# Mutational analysis of a minibinder against an Agromyces DUF4352 protein

The target was a DUF4352 domain-containing protein from Agromyces, possibly a single domain of it. Its site combined a short helical segment with neighboring strands and loops, and the binder was a 64-residue helical miniprotein. All structures and binding effects reported here came from computation rather than experiment.

Target sequence: MSGGPLQLALRVDRAPGEDAALVRVTLTVTNTGSDPIAPGVFGSELIVNGESDPSWRLAMNGAVEPELVQLPPERSAELVRDLRVSGLRAGPNEFVGRIGDVQSDPAVLDLP

Starting binder sequence: SRSAREYRAIERALEELLPYVERRGMRQLAEFVRIFLRLMRQGRVDVERARSFLRDLIEAIRKQ

Predicted complex (target, then binder):
């Protein structure tokens, strides 16, 4: 658990359609501090069952949303992406969002 | 310069990979490539970012 002002929360849902590898990822970044921060979302990783997903890294590398550059004190920003991820399996799948040393709590998606 | 040549080589590699990715039906990866090529042509990314993107793209293709 990090002691810094940045906190991450992650939610993962199935995206619409028949492709079980397509998921809807919601990453919420929160600045709990008193100064503006640069949260670093563009360098974030999505860890799927223990491995960093390259599709997430590609999606983030091309993202240019200005609100993700600077986050005012006590504010949150939300990033939603539908992604075809790798490494999923039947049953529970564990997802963790990570920016540097800061991690979200695990999100679990149970697939048939 | 060496850095500029590498940048152009990476851009060319992405331009060649795009139709391959499209033919394979990897629509999301194709979209990421189109967006990143636009950023490269606008000069909004450096060679290190381009190198990382190409590496991540190859990994993503393999995992499809």
């Amino acid at each position: 658990m990090s002691g810094g002002p940045l906190q991450l929360a992650l939610r993962v849902d199935r995206a619409p359609g028949e492709d079980a590898a397509l998921v809807r990822v919601t990453l919420t970044v929160t600045n709990t501090g008193s100064d503006p921060i640069a949260p670093g979302v563009f360098g974030s990783e999505l860890i799927v069952n223990g491995e960093s997903d390259p599709s997430w890294r590609l999606a983030m590398n091309g993202a240019v949303e200005p609100e993700l550059v600077q986050l005012p004190p006590e504010r949150s920003a939300e990033l939603v992406r539908d992604l075809r991820v790798s490494g999923l399996r039947a049953g529970p799948n564990e997802f963790v969002g990570r920016i540097g040393d800061v991690q979200s709590d695990p999100a679990v998606l149970d697939l048939p | 310069s060496r850095s500029a040549r590498e940048y152009r080589a990476i851009e060319r590699a992405l331009e060649e990979l795009l139709p391959y990715v499209e033919r394979r039906g990897m629509r999301q990866l194709a979209e990421f490539v189109r967006i990143f090529l636009r950023l490269m042509r606008q000069g909004r990314v450096d060679v290190e970012r381009a190198r990382s993107f190409l590496r991540d793209l190859i990994e993503a293709i393999r995992k499809q």

The target's helical segment presented Pro54, Arg57, Leu58, Ala59 and Asn61, flanked by Glu51 and Gly62, while a strand contributed Asp82, Leu83 and Arg84. The starting design, which served as the first lead, faced this surface with helices 2 and 3. All mutations were in the binder.

Trial 1. For the Ser3→Ala, Ala4→Glu variant, predicted affinity rose relative to the starting design. Neither helix 1 position made lasting contact with the target before or after, so the interface did not explain the gain. Alanine may have stabilized the helix, as may glutamate near its N-terminus. This variant became the current lead.

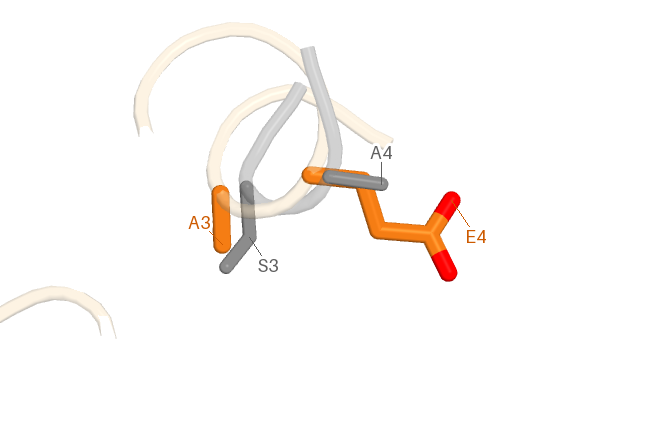
Ser3→Ala and Ala4→Glu, with old side chains gray and new ones orange; target residues, blue in close-ups, are too distant to appear. Each close-up shows one of several predicted models, with close polar atoms joined by dashes; the text follows the consensus of the predictions, so the two can differ.

Trial 2. As a result of Ala60→Lys and Gln64→Arg, predicted affinity decreased sharply, and the pair was dropped. Ala60 had rested against target Pro54, and Gln64 had hydrogen-bonded to target Arg84. The variant could not be placed reliably; crowding at Pro54 and repulsion from Arg84 were plausible causes.

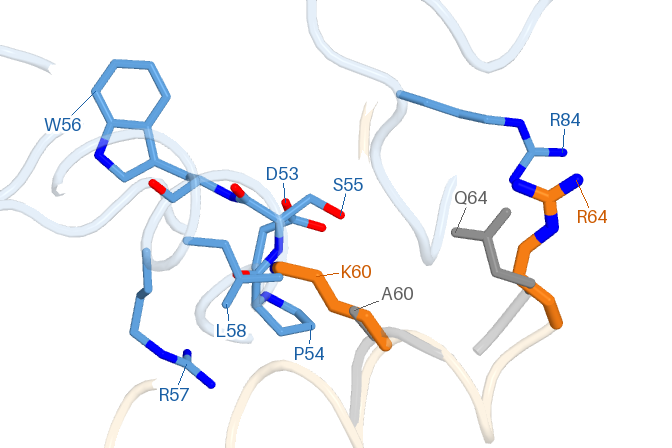
Ala60→Lys and Gln64→Arg overlaid on the earlier pose, near target Pro54, Arg57 and Arg84.

Trial 3. Once Leu29→Asn and Phe53→Leu were introduced, the design became a much weaker predicted binder and was set aside. Leu29 had grazed target Ser55 and Leu58, and Phe53 had lain against Leu58. No dependable binding mode emerged, perhaps because both mutations reduced the nonpolar surface around Leu58.

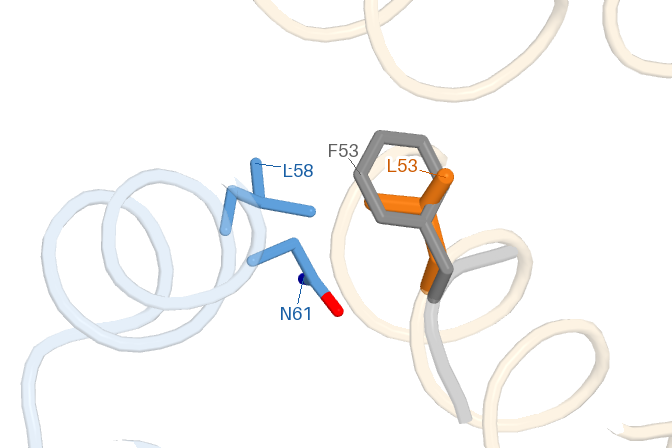
Phe53→Leu overlaid on the earlier pose, with target Leu58 and Asn61.

Trial 4. The combination of Leu29→Asn and Gln64→Glu was computed to be strongly unfavorable and was not kept. Asn29 hydrogen-bonded to target Ser55 and contacted Leu58, but Glu64 no longer engaged Arg84, despite its complementary charge. Elsewhere, binder Gln28 lost its hydrogen bond to the target Asp82 backbone, and binder Arg49 left target Asn61 for Phe42. The new contacts apparently failed to offset these losses.

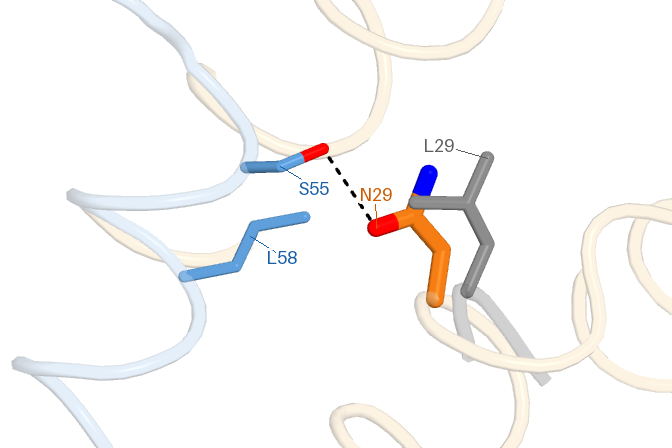
Leu29→Asn beside target Ser55 and Leu58.

Trial 5. The Gln28→Tyr, Phe53→Leu variant was expected to bind far more weakly than the current lead, which was retained. Gln28 had hydrogen-bonded to the backbone of target Asp82 and Arg84 while lying against Leu83. The variant's position was uncertain. Tyrosine probably could not reproduce the amide's bonding pattern, and leucine offered target Leu58 less surface.

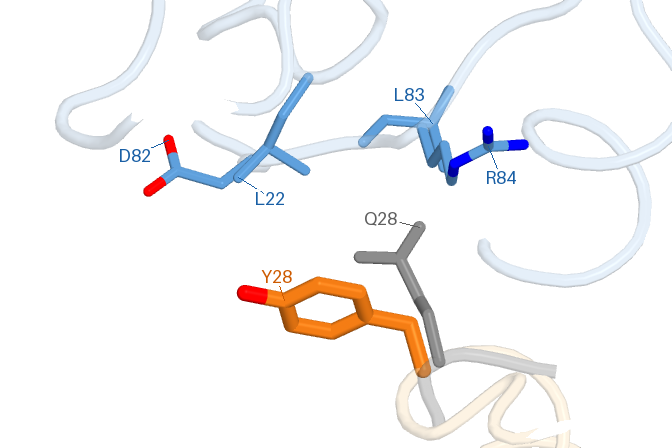
Gln28→Tyr overlaid on the earlier pose, with target Leu22, Asp82, Leu83 and Arg84.

Trial 6. With Gln28→Phe and Lys63→Leu, modelled binding deteriorated markedly, so neither was carried forward. No credible complex was obtained. These nonpolar side chains could supply neither Gln28's hydrogen bonds to the target strand nor Lys63's salt bridge with target Glu51, which may account for the result.

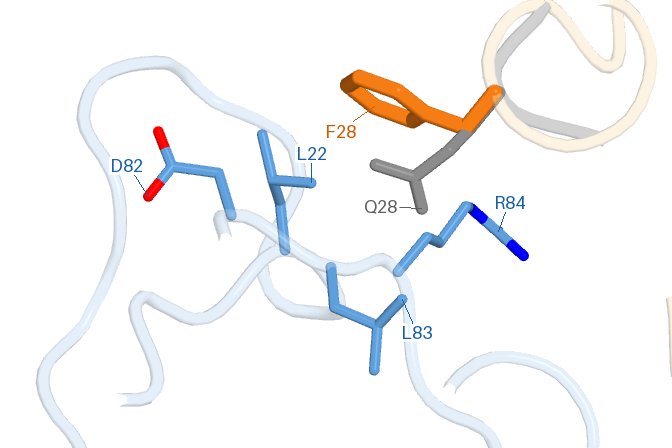
Gln28→Phe overlaid on the earlier pose, with target Leu22, Asp82, Leu83 and Arg84.

Trial 7. For the Phe32→Pro, Lys63→Ser variant, predicted affinity fell steeply, and the current lead stood. Phe32 had covered target Leu58, Ala59 and Leu83, but the variant lacked a well-defined placement. Proline removed that ring and probably distorted helix 2, while serine gave up the charge facing target Glu51.

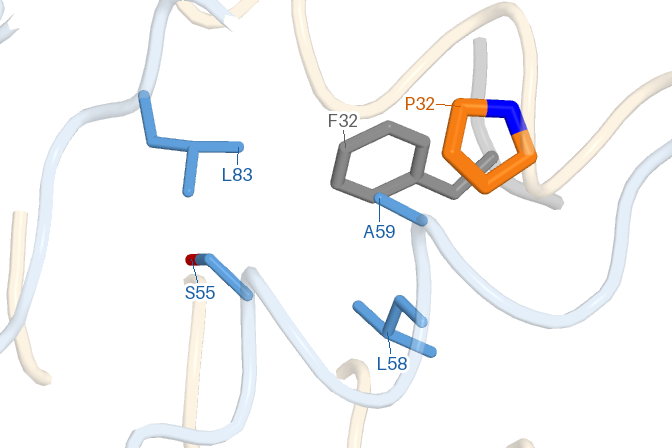
Phe32→Pro with target Ser55, Leu58, Ala59 and Leu83.

Trial 8. Following Phe36→Tyr and Leu57→Ala, computed affinity decreased greatly, and the variant was discarded. Tyr36 kept the contact with target Asn61, added a hydrogen bond to it and reached Gly62. Ala57, however, only brushed target Leu58, where leucine had fitted closely. Binder Phe32 also lost target Leu83, and Gln28 lost the Asp82 backbone. Poorer nonpolar packing may have outweighed the added polar contact.

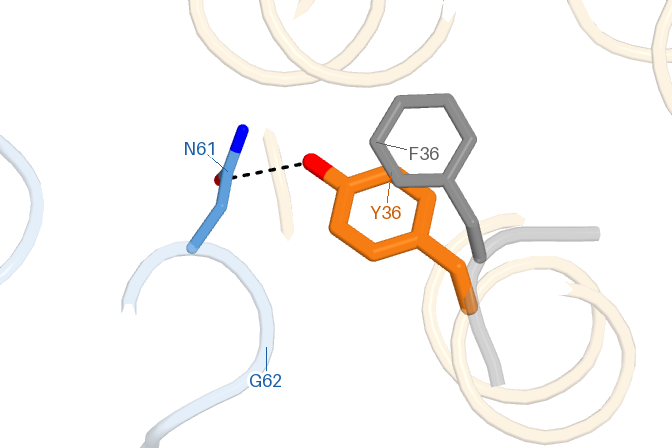
Phe36→Tyr beside target Asn61 and Gly62.

Trial 9. Introducing Gln28→Arg and Asp56→Met produced a far weaker predicted binder, which was not pursued. Gln28 had gripped the target strand, and Asp56 had formed a salt bridge with target Arg57 and touched Leu58. The variant sat differently on the target, with neither new residue in sustained contact, suggesting that the original polar interactions helped orient the binder.

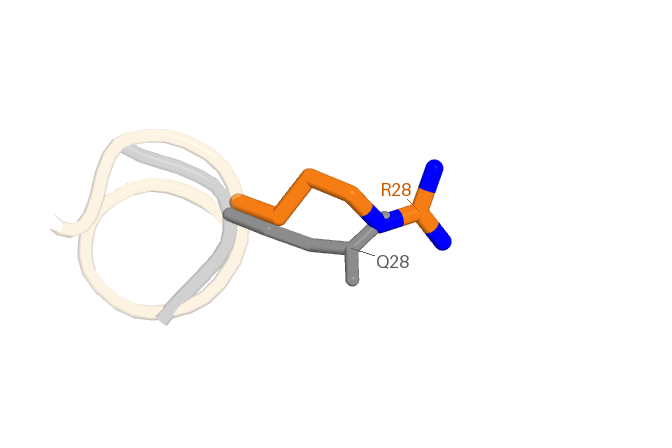
Gln28→Arg with the old binder overlaid on the new pose and no target residue near enough to show.

Trial 10. Phe53→His with Glu59→Pro was predicted to be highly unfavorable, leaving the current lead unchanged. The binding mode was unresolved. Histidine offered target Leu58 a smaller, more polar ring, while proline removed Glu59's salt bridge with target Arg57 and probably disrupted helix 3.

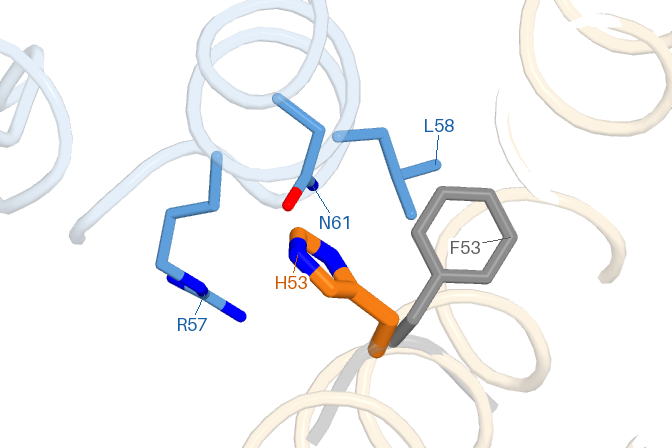
Phe53→His overlaid on the earlier pose, with target Arg57, Leu58 and Asn61.

Trial 11. The Asp56→Glu, Ala60→Tyr variant was expected to bind much more weakly than the current lead and was rejected. It had no reliable placement. Glutamate preserved the charge that had paired with target Arg57 but lengthened the side chain, and tyrosine may have been too bulky for the space beside target Pro54.

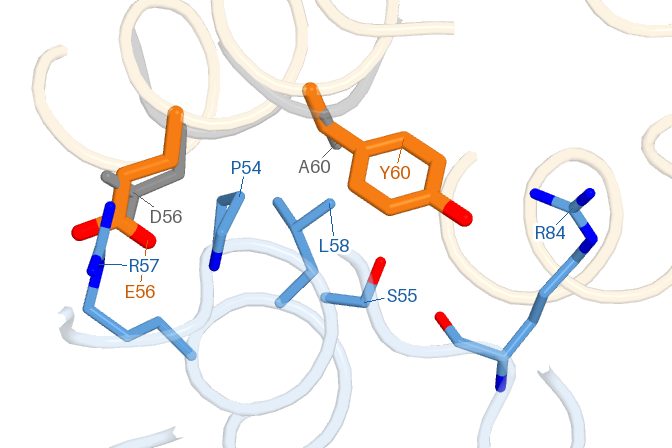
Asp56→Glu and Ala60→Tyr overlaid on the earlier pose, near target Pro54, Arg57 and Leu58.

Trial 12. With Phe32→Tyr and Glu59→Arg, predicted binding deteriorated severely, and both were dropped. No convincing complex formed in the model. Tyrosine brought a hydroxyl to the ring that had met nonpolar target Leu58, Ala59 and Leu83, and arginine reversed the charge facing target Arg57. Either could have been responsible.

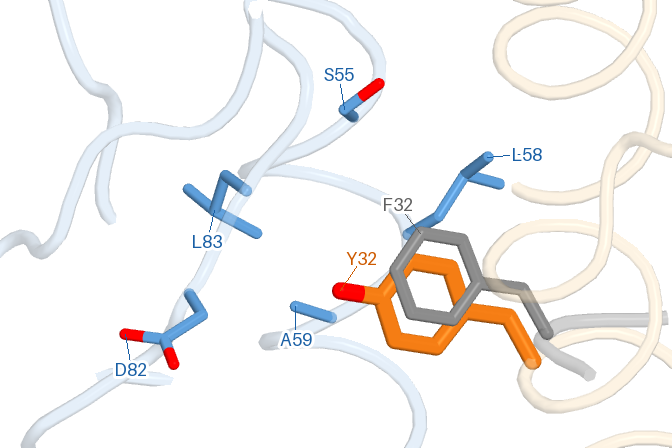
Phe32→Tyr with target Ser55, Leu58, Ala59, Asp82 and Leu83.

Trial 13. For the Leu39→Phe, Lys63→Met variant, modelled affinity fell far below that of the current lead, which remained in place. Phe39 contacted target Gly62, whereas leucine had only skimmed Asn61. Met63 still lay against target Pro54 and Ser86 but lost the salt bridge with Glu51. Together with trials 6 and 7, this suggested that lysine's charge mattered.

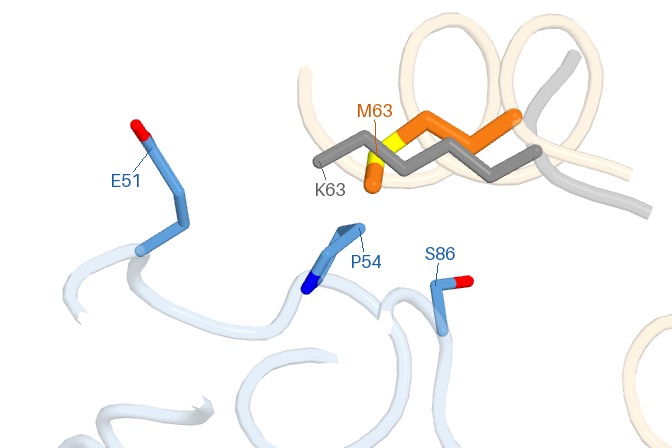
Lys63→Met with target Glu51, Pro54 and Ser86.

Trial 14. As a result of Glu59→Asp and Gln64→Arg, predicted affinity decreased substantially, and the pair was not adopted. Asp59 kept both the contact with target Pro54 and the salt bridge with Arg57. Arg64 exchanged a hydrogen bond to target Arg84 for a close approach of like charges. Repulsion was a likely contributor, although aspartate is also less favorable in helices.

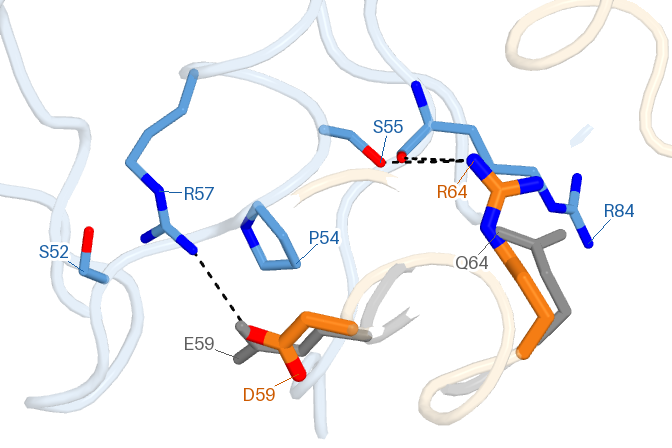
Glu59→Asp and Gln64→Arg near target Pro54, Arg57 and Arg84.

Trial 15. Once Glu11→Arg and Ala13→Glu were introduced, the design became a tighter predicted binder and replaced the current lead. Both helix 1 positions remained clear of the target, so no direct contact accounted for the gain. Redistributed surface charge may have stabilized the binder's fold.

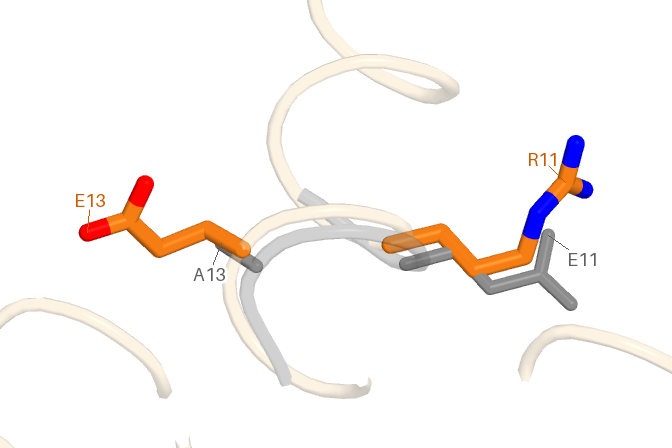
Glu11→Arg and Ala13→Glu, with no target residue within drawing range.

Trial 16. Glu31→Asp with Asp46→Ser was computed to be very unfavorable and was not retained. Neither position, in helix 2 and a loop respectively, engaged the target consistently before or after. The contacts thus gave no explanation, though aspartate might have weakened the helix next to binder Phe32.

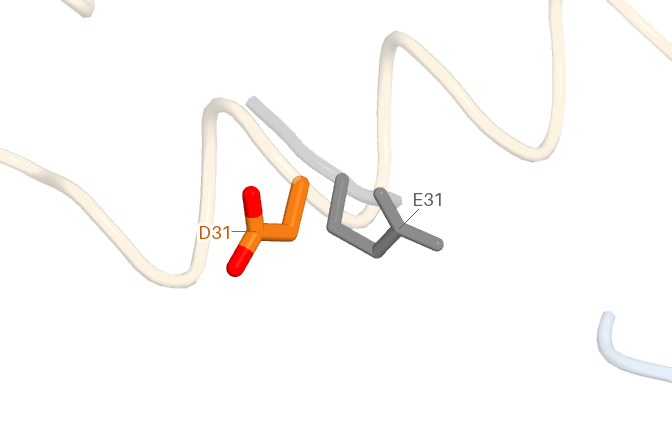
Glu31→Asp, with no target residue near enough to show.

Trial 17. The Gln28→Met, Ala60→Phe variant was expected to bind far more weakly than the current lead and was abandoned. Its placement was uncertain. Methionine resembled glutamine in size but lacked the amide that had bonded to the target strand, and phenylalanine again put bulk against target Pro54.

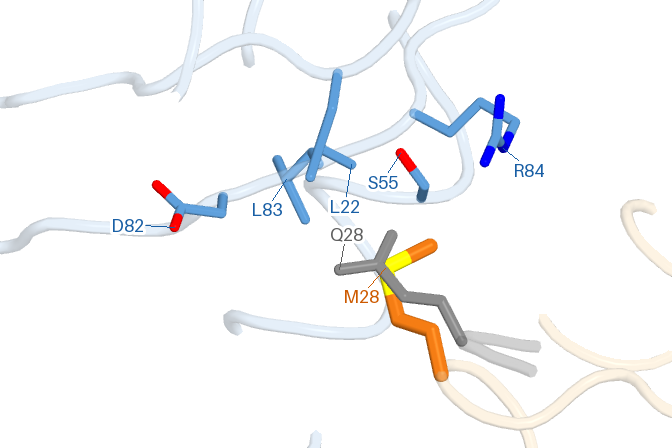
Gln28→Met overlaid on the earlier pose, near target Asp82, Leu83 and Arg84.

Trial 18. With Val45→Ala and Asp46→Ser, predicted binding persisted essentially unchanged, and the current lead was kept. Neither loop position had stable target contacts in either design. Tolerance of Ser46 here pointed toward Asp31 as the liability in trial 16, although neither mutation was tested alone.

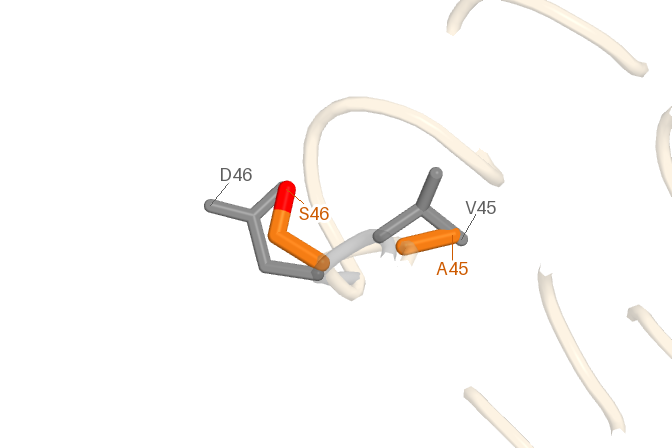
Val45→Ala and Asp46→Ser, with no target residue within drawing range.

The best design overall came from trial 15 and carried Ser3→Ala, Ala4→Glu, Glu11→Arg and Ala13→Glu. It was predicted to bind far better than the starting design, with a confidently modelled interface.

Final binder sequence: SRAEREYRAIRRELEELLPYVERRGMRQLAEFVRIFLRLMRQGRVDVERARSFLRDLIEAIRKQ

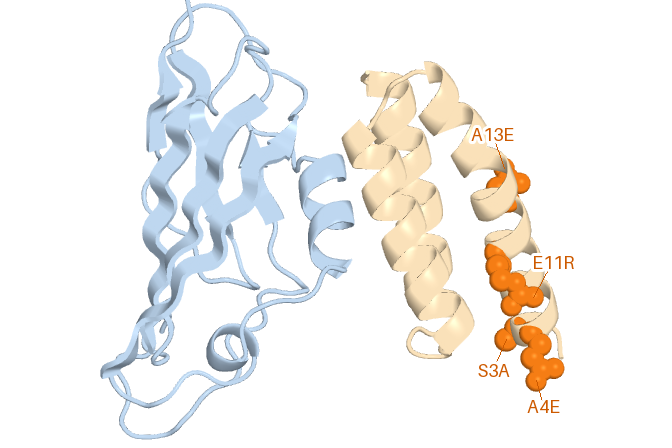
The final complex, with the target pale blue, the binder pale orange and side chains differing from the start as orange spheres.

Because mutations came in pairs, preferences at individual positions remained inferences. The predictions favored a nonpolar center, with binder Phe32, Phe53 and Leu57 around target Leu58, and a small residue, Ala60, against target Pro54. Around this center, they favored Gln28's amide on the target strand backbone, acidic Asp56 and Glu59 facing target Arg57, and basic Lys63 facing target Glu51. Binder Phe36 and Arg49 completed the interface at target Asn61.

The predictions disfavored bulk at binder position 60, smaller or more polar side chains around target Leu58, proline in the contacting helices, loss of the salt bridges, and positive charge near target Arg84. Every pair that altered a contacting residue greatly weakened predicted binding, even when it added a hydrogen bond. The favored approach was to preserve this interface and vary helix 1, away from the target.